User: The target is a bacterial STAS domain-containing protein, and the starting design is a 79-residue minibinder.

Target sequence: MSDQIKIHNHQTYSIIELNGRFLPGGDPDVSDLIRDHIREQADLGVKGIVLDLRNVDFFASNAIGALMSGYNLLMDKGAKLILWRPKSYLRDSLRLVRVDKLLSIVDDIDEAMDMMGLPPVNE

Starting binder sequence: SEEEERKANAESLIAFFKELIEIAAEDNPDLKEKLEAALAAEDPYEALADLMIDMVREGGYDVEDMIRKRAERKRELAQ

Backbone model:
Amino acid sequence: MSDQIKIHNHQTYSIIELNGRFLPGGDPDVSDLIRDHIREQADLGVKGIVLDLRNVDFFASNAIGALMSGYNLLMDKGAKLILWRPKSYLRDSLRLVRVDKLLSIVDDIDEAMDMMGLPPVNE
Amino acid sequence: SEEEERKANAESLIAFFKELIEIAAEDNPDLKEKLEAALAAEDPYEALADLMIDMVREGGYDVEDMIRKRAERKRELAQ
């Protein structure tokens, strides 16, 4: 069982935990795995999907492509895709390629909950 | 070095965007014009990123298909 991608489905939202380095060239490619997981959670009818980026050390272009594909798919379903707590290196990379203008980046999970129209997780 | 890795990754990400836009522009004259303007801009990296994000936000482009086509073309060039 892969520890690189972990799914935490709740009734109204999902958290997809991403861990480590996301490089091209696997079989299956990790970008295909990310996209497929986003599709599977979207098919459950969630209000949104939160990508937990706390433990992401590196995103190559294939991972960025998966985020854009995920945005495409969720826009068609009226659900939110939210990026949560990237490290400064990844946050800077996302800003450089303007992904921060496409997807919300939050440090507090309750900001993500608010964007999805859901009650806060924390008090 | 970490700084060299960051720079190489940034360059790779922008090249990735350029290649996707090129594929989408092959049968879209308006987009081809926007691509040429981005390449001629004062900061082409910024302009390419902005164009790619605008395309995704509009929703009229099949990003999965663009990525699949890019992968196919890269395999053909390697043969």

What site does the binder cover?

Model: A mostly helical surface of the target, where hydrophobic I64, M68, L96, V97, V99 and L102 lie alongside small S61 and G65, polar S69 and N72, and basic R35, R39, R98 and K101. The binder meets it with helices 1, 3 and 4. All structures and binding effects here are computed, not measured. Each design is compared with the parent sequence, meaning the best one so far.

User: What does I53→Y do in the binder's helix 3?

Model: Predicted affinity is much lower. Isoleucine nestles against the target's R98, V99 and L102, whereas tyrosine keeps L102 and reaches K101 but gives up R98 and V99. The long aromatic side chain probably cannot settle into a space that suits a compact, branched one. The starting design remains the parent sequence.

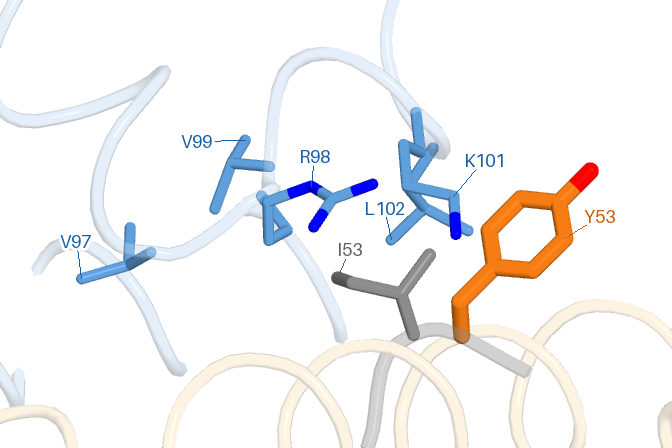
I53→Y beside target V97, R98, V99, K101 and L102, with the old side chain gray, the new one orange and target residues blue. In every panel, a dashed line is a polar contact in that particular model; the text goes by what most predictions agree on, which may be fewer bonds.

User: And V56→N, a turn further along?

Model: The modelled interaction gets much weaker, so valine stays. It rests against target M68, Y71 and L102. Asparagine loses Y71 and hydrogen-bonds to target N72, while the binder's V63 stops packing against that residue. The new hydrogen bonding apparently fails to repay the cost of putting a polar amide among hydrophobic neighbours.

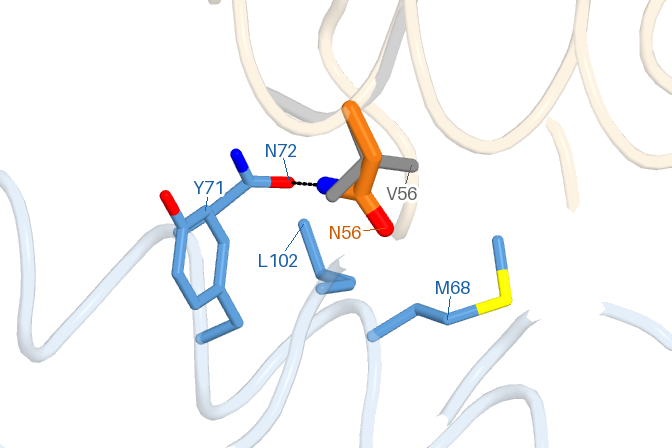
V56→N with target M68, Y71, N72 and L102.

User: What about F16→Y in helix 1?

Model: Predicted binding is stronger, and this design becomes the parent sequence. Either ring lies over target S61 and G65, whose small size leaves room for a flat aromatic group. Elsewhere, binder D50 no longer packs against target R98. The added hydroxyl shows no hydrogen bond to the target, so the contacts leave the gain unexplained.

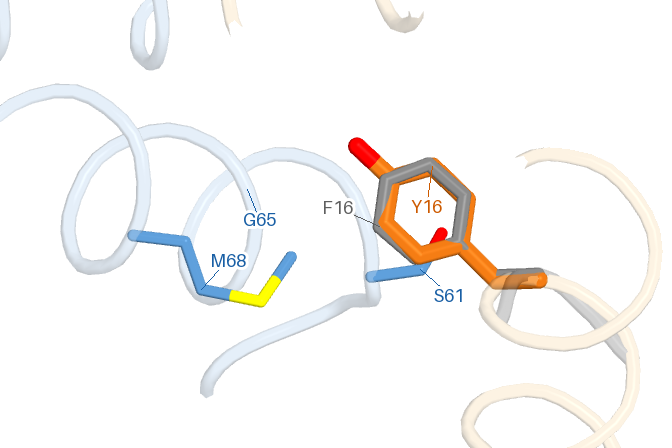
F16→Y with target S61, G65 and M68.

User: With Y16 in place, how does I53→L fare?

Model: The predicted effect is negative, and the mutation is dropped. In this parent sequence, isoleucine touches target R98, V99, K101 and L102, and leucine loses K101. Binder A49 also parts from target V97, and binder V63 loses its backbone hydrogen bond to target N72. Leucine has the same size but branches further from the backbone, which suggests that shape matters here as well as hydrophobicity.

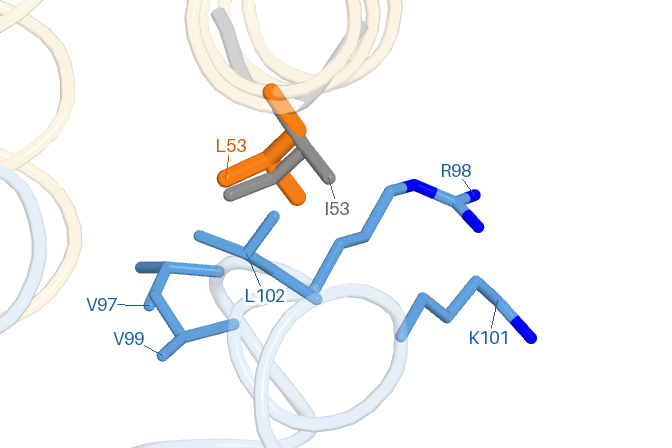
I53→L with target V97, R98, V99, K101 and L102.

User: What happens with V63→F in helix 4?

Model: It is expected to reduce affinity sharply. Valine fits against target M68, S69 and N72, with a backbone hydrogen bond to N72. Phenylalanine loses that bond and the M68 contact. Further away, binder F17 separates from target V97, and binder I53 from target V99 and K101, as though the bulky ring were levering the surfaces apart. Valine is retained.

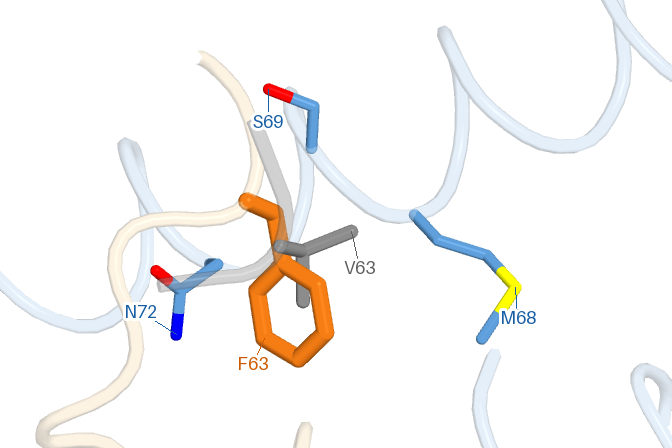
V63→F with target M68, S69 and N72.

User: And D62→T, in the loop just before it?

Model: Predicted affinity is lower, so aspartate stays. Either residue only grazes target N72, and binder D50 regains its packing against target R98, neither of which accounts for the loss. Aspartate may better stabilize the turn into helix 4, but that is conjecture.

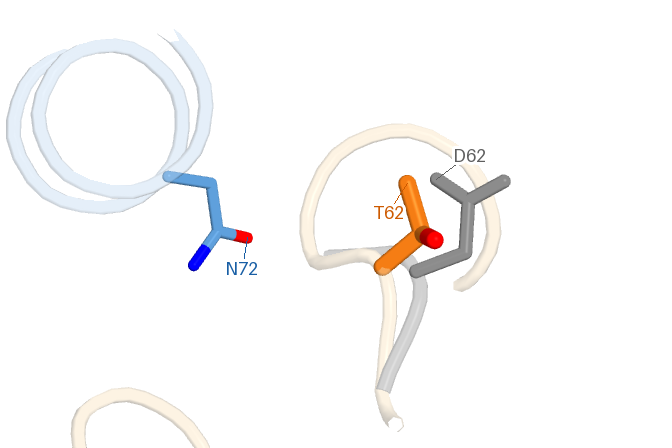
D62→T with target N72.

User: How about M52→K in helix 3?

Model: Predicted binding is far weaker, and the parent sequence is unchanged. The binder's methionine lies against target M68, a pairing of flexible, nonpolar side chains. With lysine, the binder cannot be placed reliably, so there are no new contacts to interpret. Burying a charge could plausibly disturb the interface, the binder's own fold, or both.

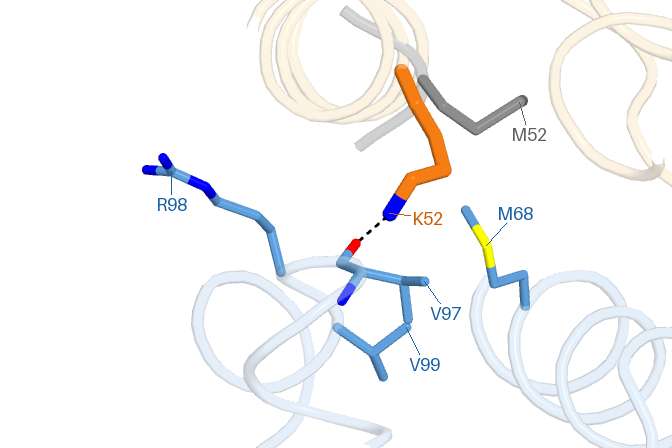
M52→K with target M68, V97, R98 and V99.

User: What does E46→S do, earlier in that helix?

Model: Predicted affinity is about the same. Glutamate lies along target R98 and forms a salt bridge with it. Serine offers a hydrogen bond instead, and binder D50 picks up packing against the same arginine. These contacts may compensate, so this particular salt bridge looks dispensable. With no clear gain, E46 stays.

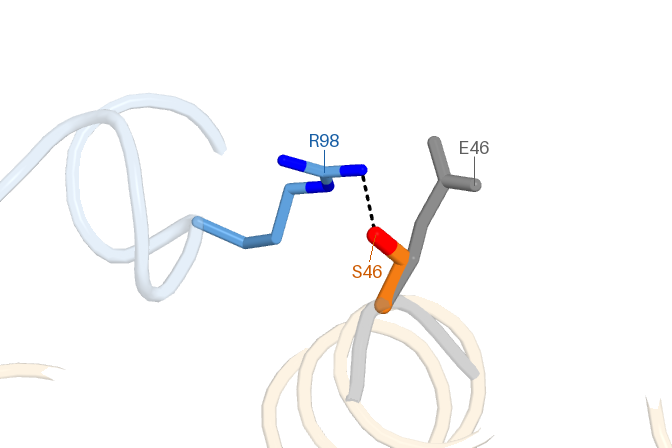
E46→S with target R98.

User: What about reversing a charge in helix 1 with E5→K?

Model: The predicted effect is essentially neutral, and the mutation is not kept. Glutamate and lysine each just brush target Y89. A side chain at the rim can stay largely in water, which may be why the sign of its charge matters so little.

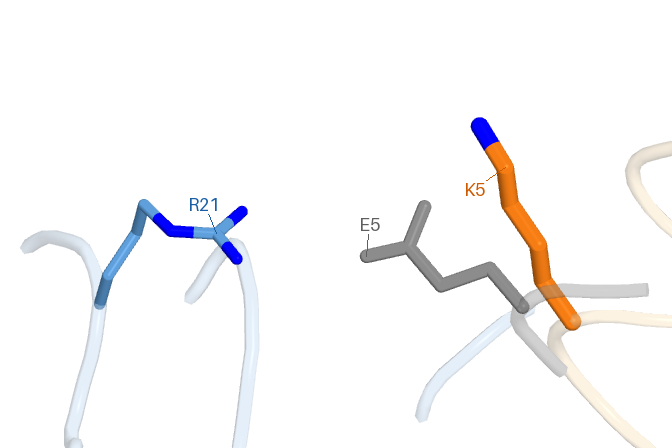
E5→K with target R21.

User: And I14→Y in the same helix?

Model: The modelled interaction holds steady. Tyrosine meets target V97 as isoleucine does. Binder E5 gains contact with target F58, while binder A10 loses contact with target L96, possibly an even trade. There seems to be room for a ring but no reward for it, and I14 remains.

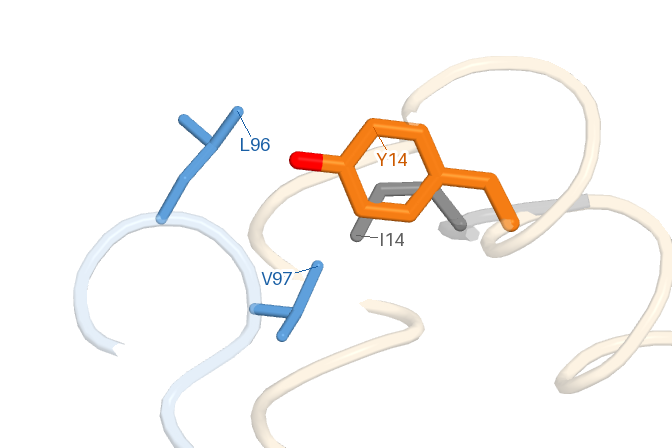
I14→Y with target L96 and V97.

User: How does I67→S in helix 4 turn out?

Model: This mutation is expected to reduce affinity and is left behind. Isoleucine covers target G65, whereas serine makes no lasting contact with the target. Glycine leaves the helix surface open, and a larger nonpolar side chain is probably needed to reach it. A new backbone hydrogen bond between binder E64 and target S69 does not appear to make up the difference.

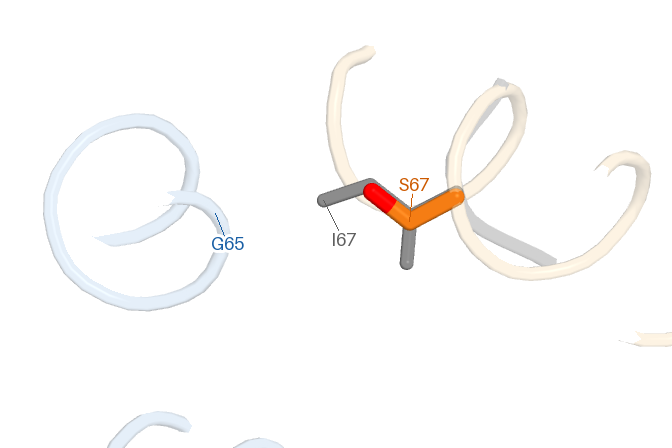
I67→S with target G65.

User: What does E58→K in helix 3 do?

Model: Predicted binding is practically unchanged. Neither glutamate nor lysine engages the target consistently, so the charge reversal presumably has little to act on. The parent sequence keeps E58.

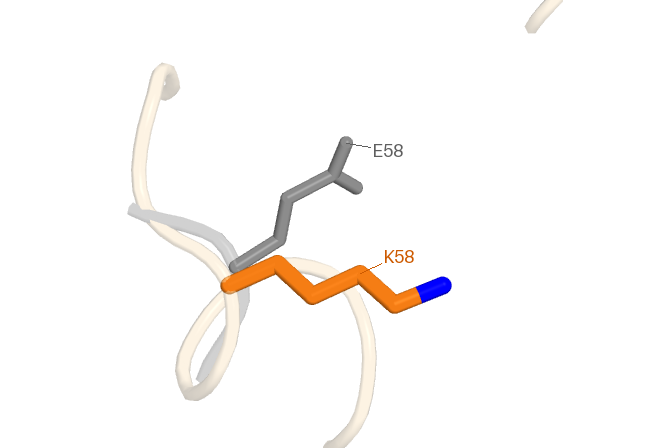
E58→K, with no target residue near enough to be drawn.

User: Back in helix 1, what about E5→Q?

Model: Predicted affinity stays about level, and E5 is retained. Glutamine is similar in size but uncharged, and it loses the glancing contact with target Y89. Taken with the lysine design, this suggests that the position contributes little, whether negative, positive or neutral.

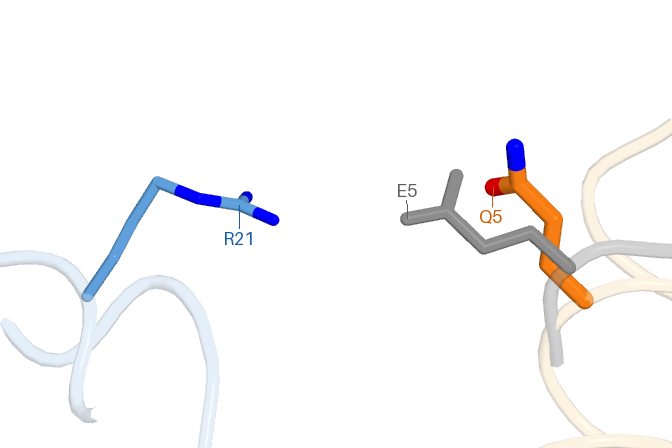
E5→Q with target R21.

User: And L13→I, also in helix 1?

Model: The modelled interaction gets much stronger, so I13 joins Y16 in the parent sequence. Leucine and isoleucine both sit against target S61, I64 and V97. The new contacts appear earlier in the helix, where binder E2 meets target Y89 and binder R6 meets target S93. Branching closer to the backbone may seat helix 1 more snugly along the target, though the unchanged partners at position 13 do not themselves explain so large a gain.

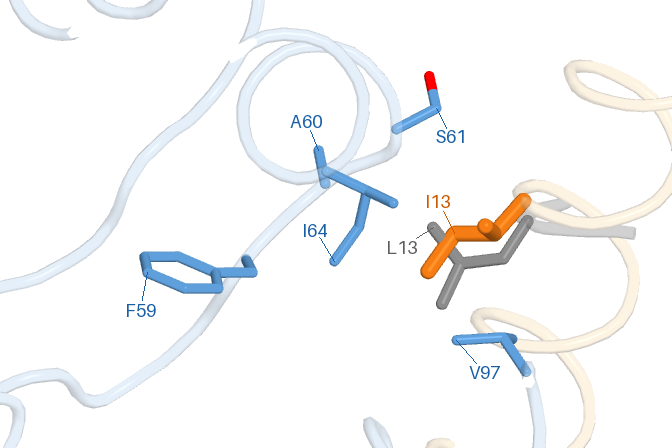
L13→I with target F59, A60, S61, I64 and V97.

User: On that parent sequence, what does E46→D do?

Model: The predicted effect is negligible, so glutamate stays. Aspartate is a methylene shorter yet preserves the packing and the salt bridge with target R98. The long, flexible arginine can probably adapt to different partners, which also fits the serine design.

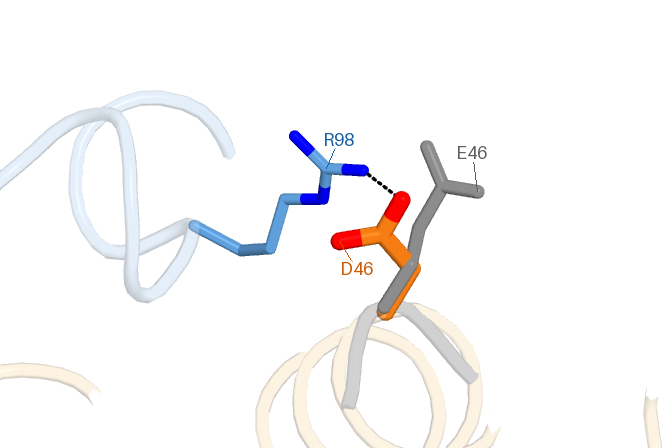
E46→D with target R98.

User: What about E64→D in helix 4?

Model: It is expected to leave affinity much as it is. Glutamate pairs with the positive charges of target R35 and R39 and also packs against R35. Aspartate keeps the salt bridges, loses the packing and adds a hydrogen bond to target S69. Either acid seems to serve, and E64 is carried forward.

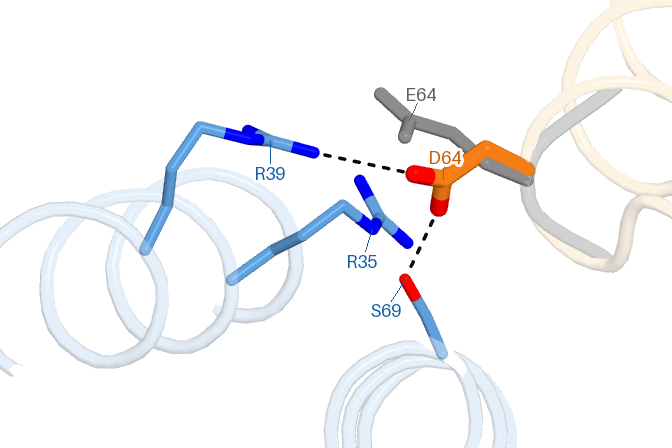
E64→D with target R35, R39 and S69.

User: How does R57→F in helix 3 fare?

Model: There is no appreciable change in predicted binding. Arginine donates a hydrogen bond to the backbone of target K101, while phenylalanine leans on target L102 instead. A polar contact is apparently exchanged for a nonpolar one of similar worth, and R57 stays.

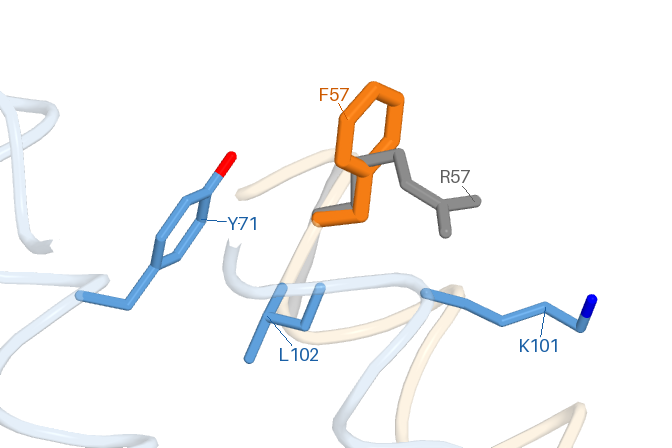
R57→F with target Y71, K101 and L102.

User: Which design is best overall?

Model: The one carrying L13→I/F16→Y. Its predicted affinity is much higher than the starting design's, and its interface is modelled with confidence.

Final binder sequence: SEEEERKANAESIIAYFKELIEIAAEDNPDLKEKLEAALAAEDPYEALADLMIDMVREGGYDVEDMIRKRAERKRELAQ

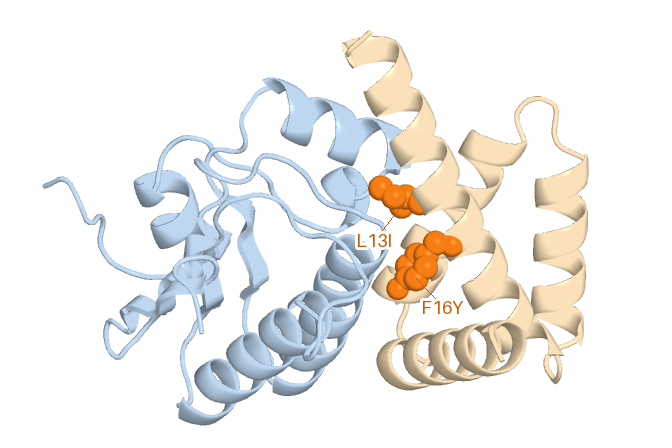
The whole final complex, with the target pale blue, the binder pale orange and the side chains of L13→I/F16→Y as orange spheres.

User: So what does this target want from a binder?

Model: The predictions favor a closely fitted hydrophobic centre. On the binder's helix 1, that means isoleucine over leucine at 13, against target S61, I64 and V97, and tyrosine over phenylalanine at 16, across target S61 and G65. Binder F17 adjoins target I64, M68 and V97, though no mutation tests it. On helix 3, they favor methionine at 52 against target M68, isoleucine at 53 against target R98, V99 and L102, and valine at 56 against target M68, Y71 and L102. On helix 4, they favor a compact valine at 63 beside target M68 and N72 and isoleucine at 67 over target G65, with aspartate at 62 in the preceding loop.

Around that centre, binder acids at 46 and 50 face target R98, and another at 64 faces target R35 and R39. There is more freedom here: either acid serves at 46 and 64, as does serine at 46, and binder positions 5, 14, 57 and 58 tolerate the substitutions tried.

The predictions argue against aromatic bulk at binder positions 53 and 63, a charge at 52, and polar replacements at 56 and 67. They also warn against treating leucine and isoleucine as interchangeable, since isoleucine gives stronger predicted binding at both 13 and 53.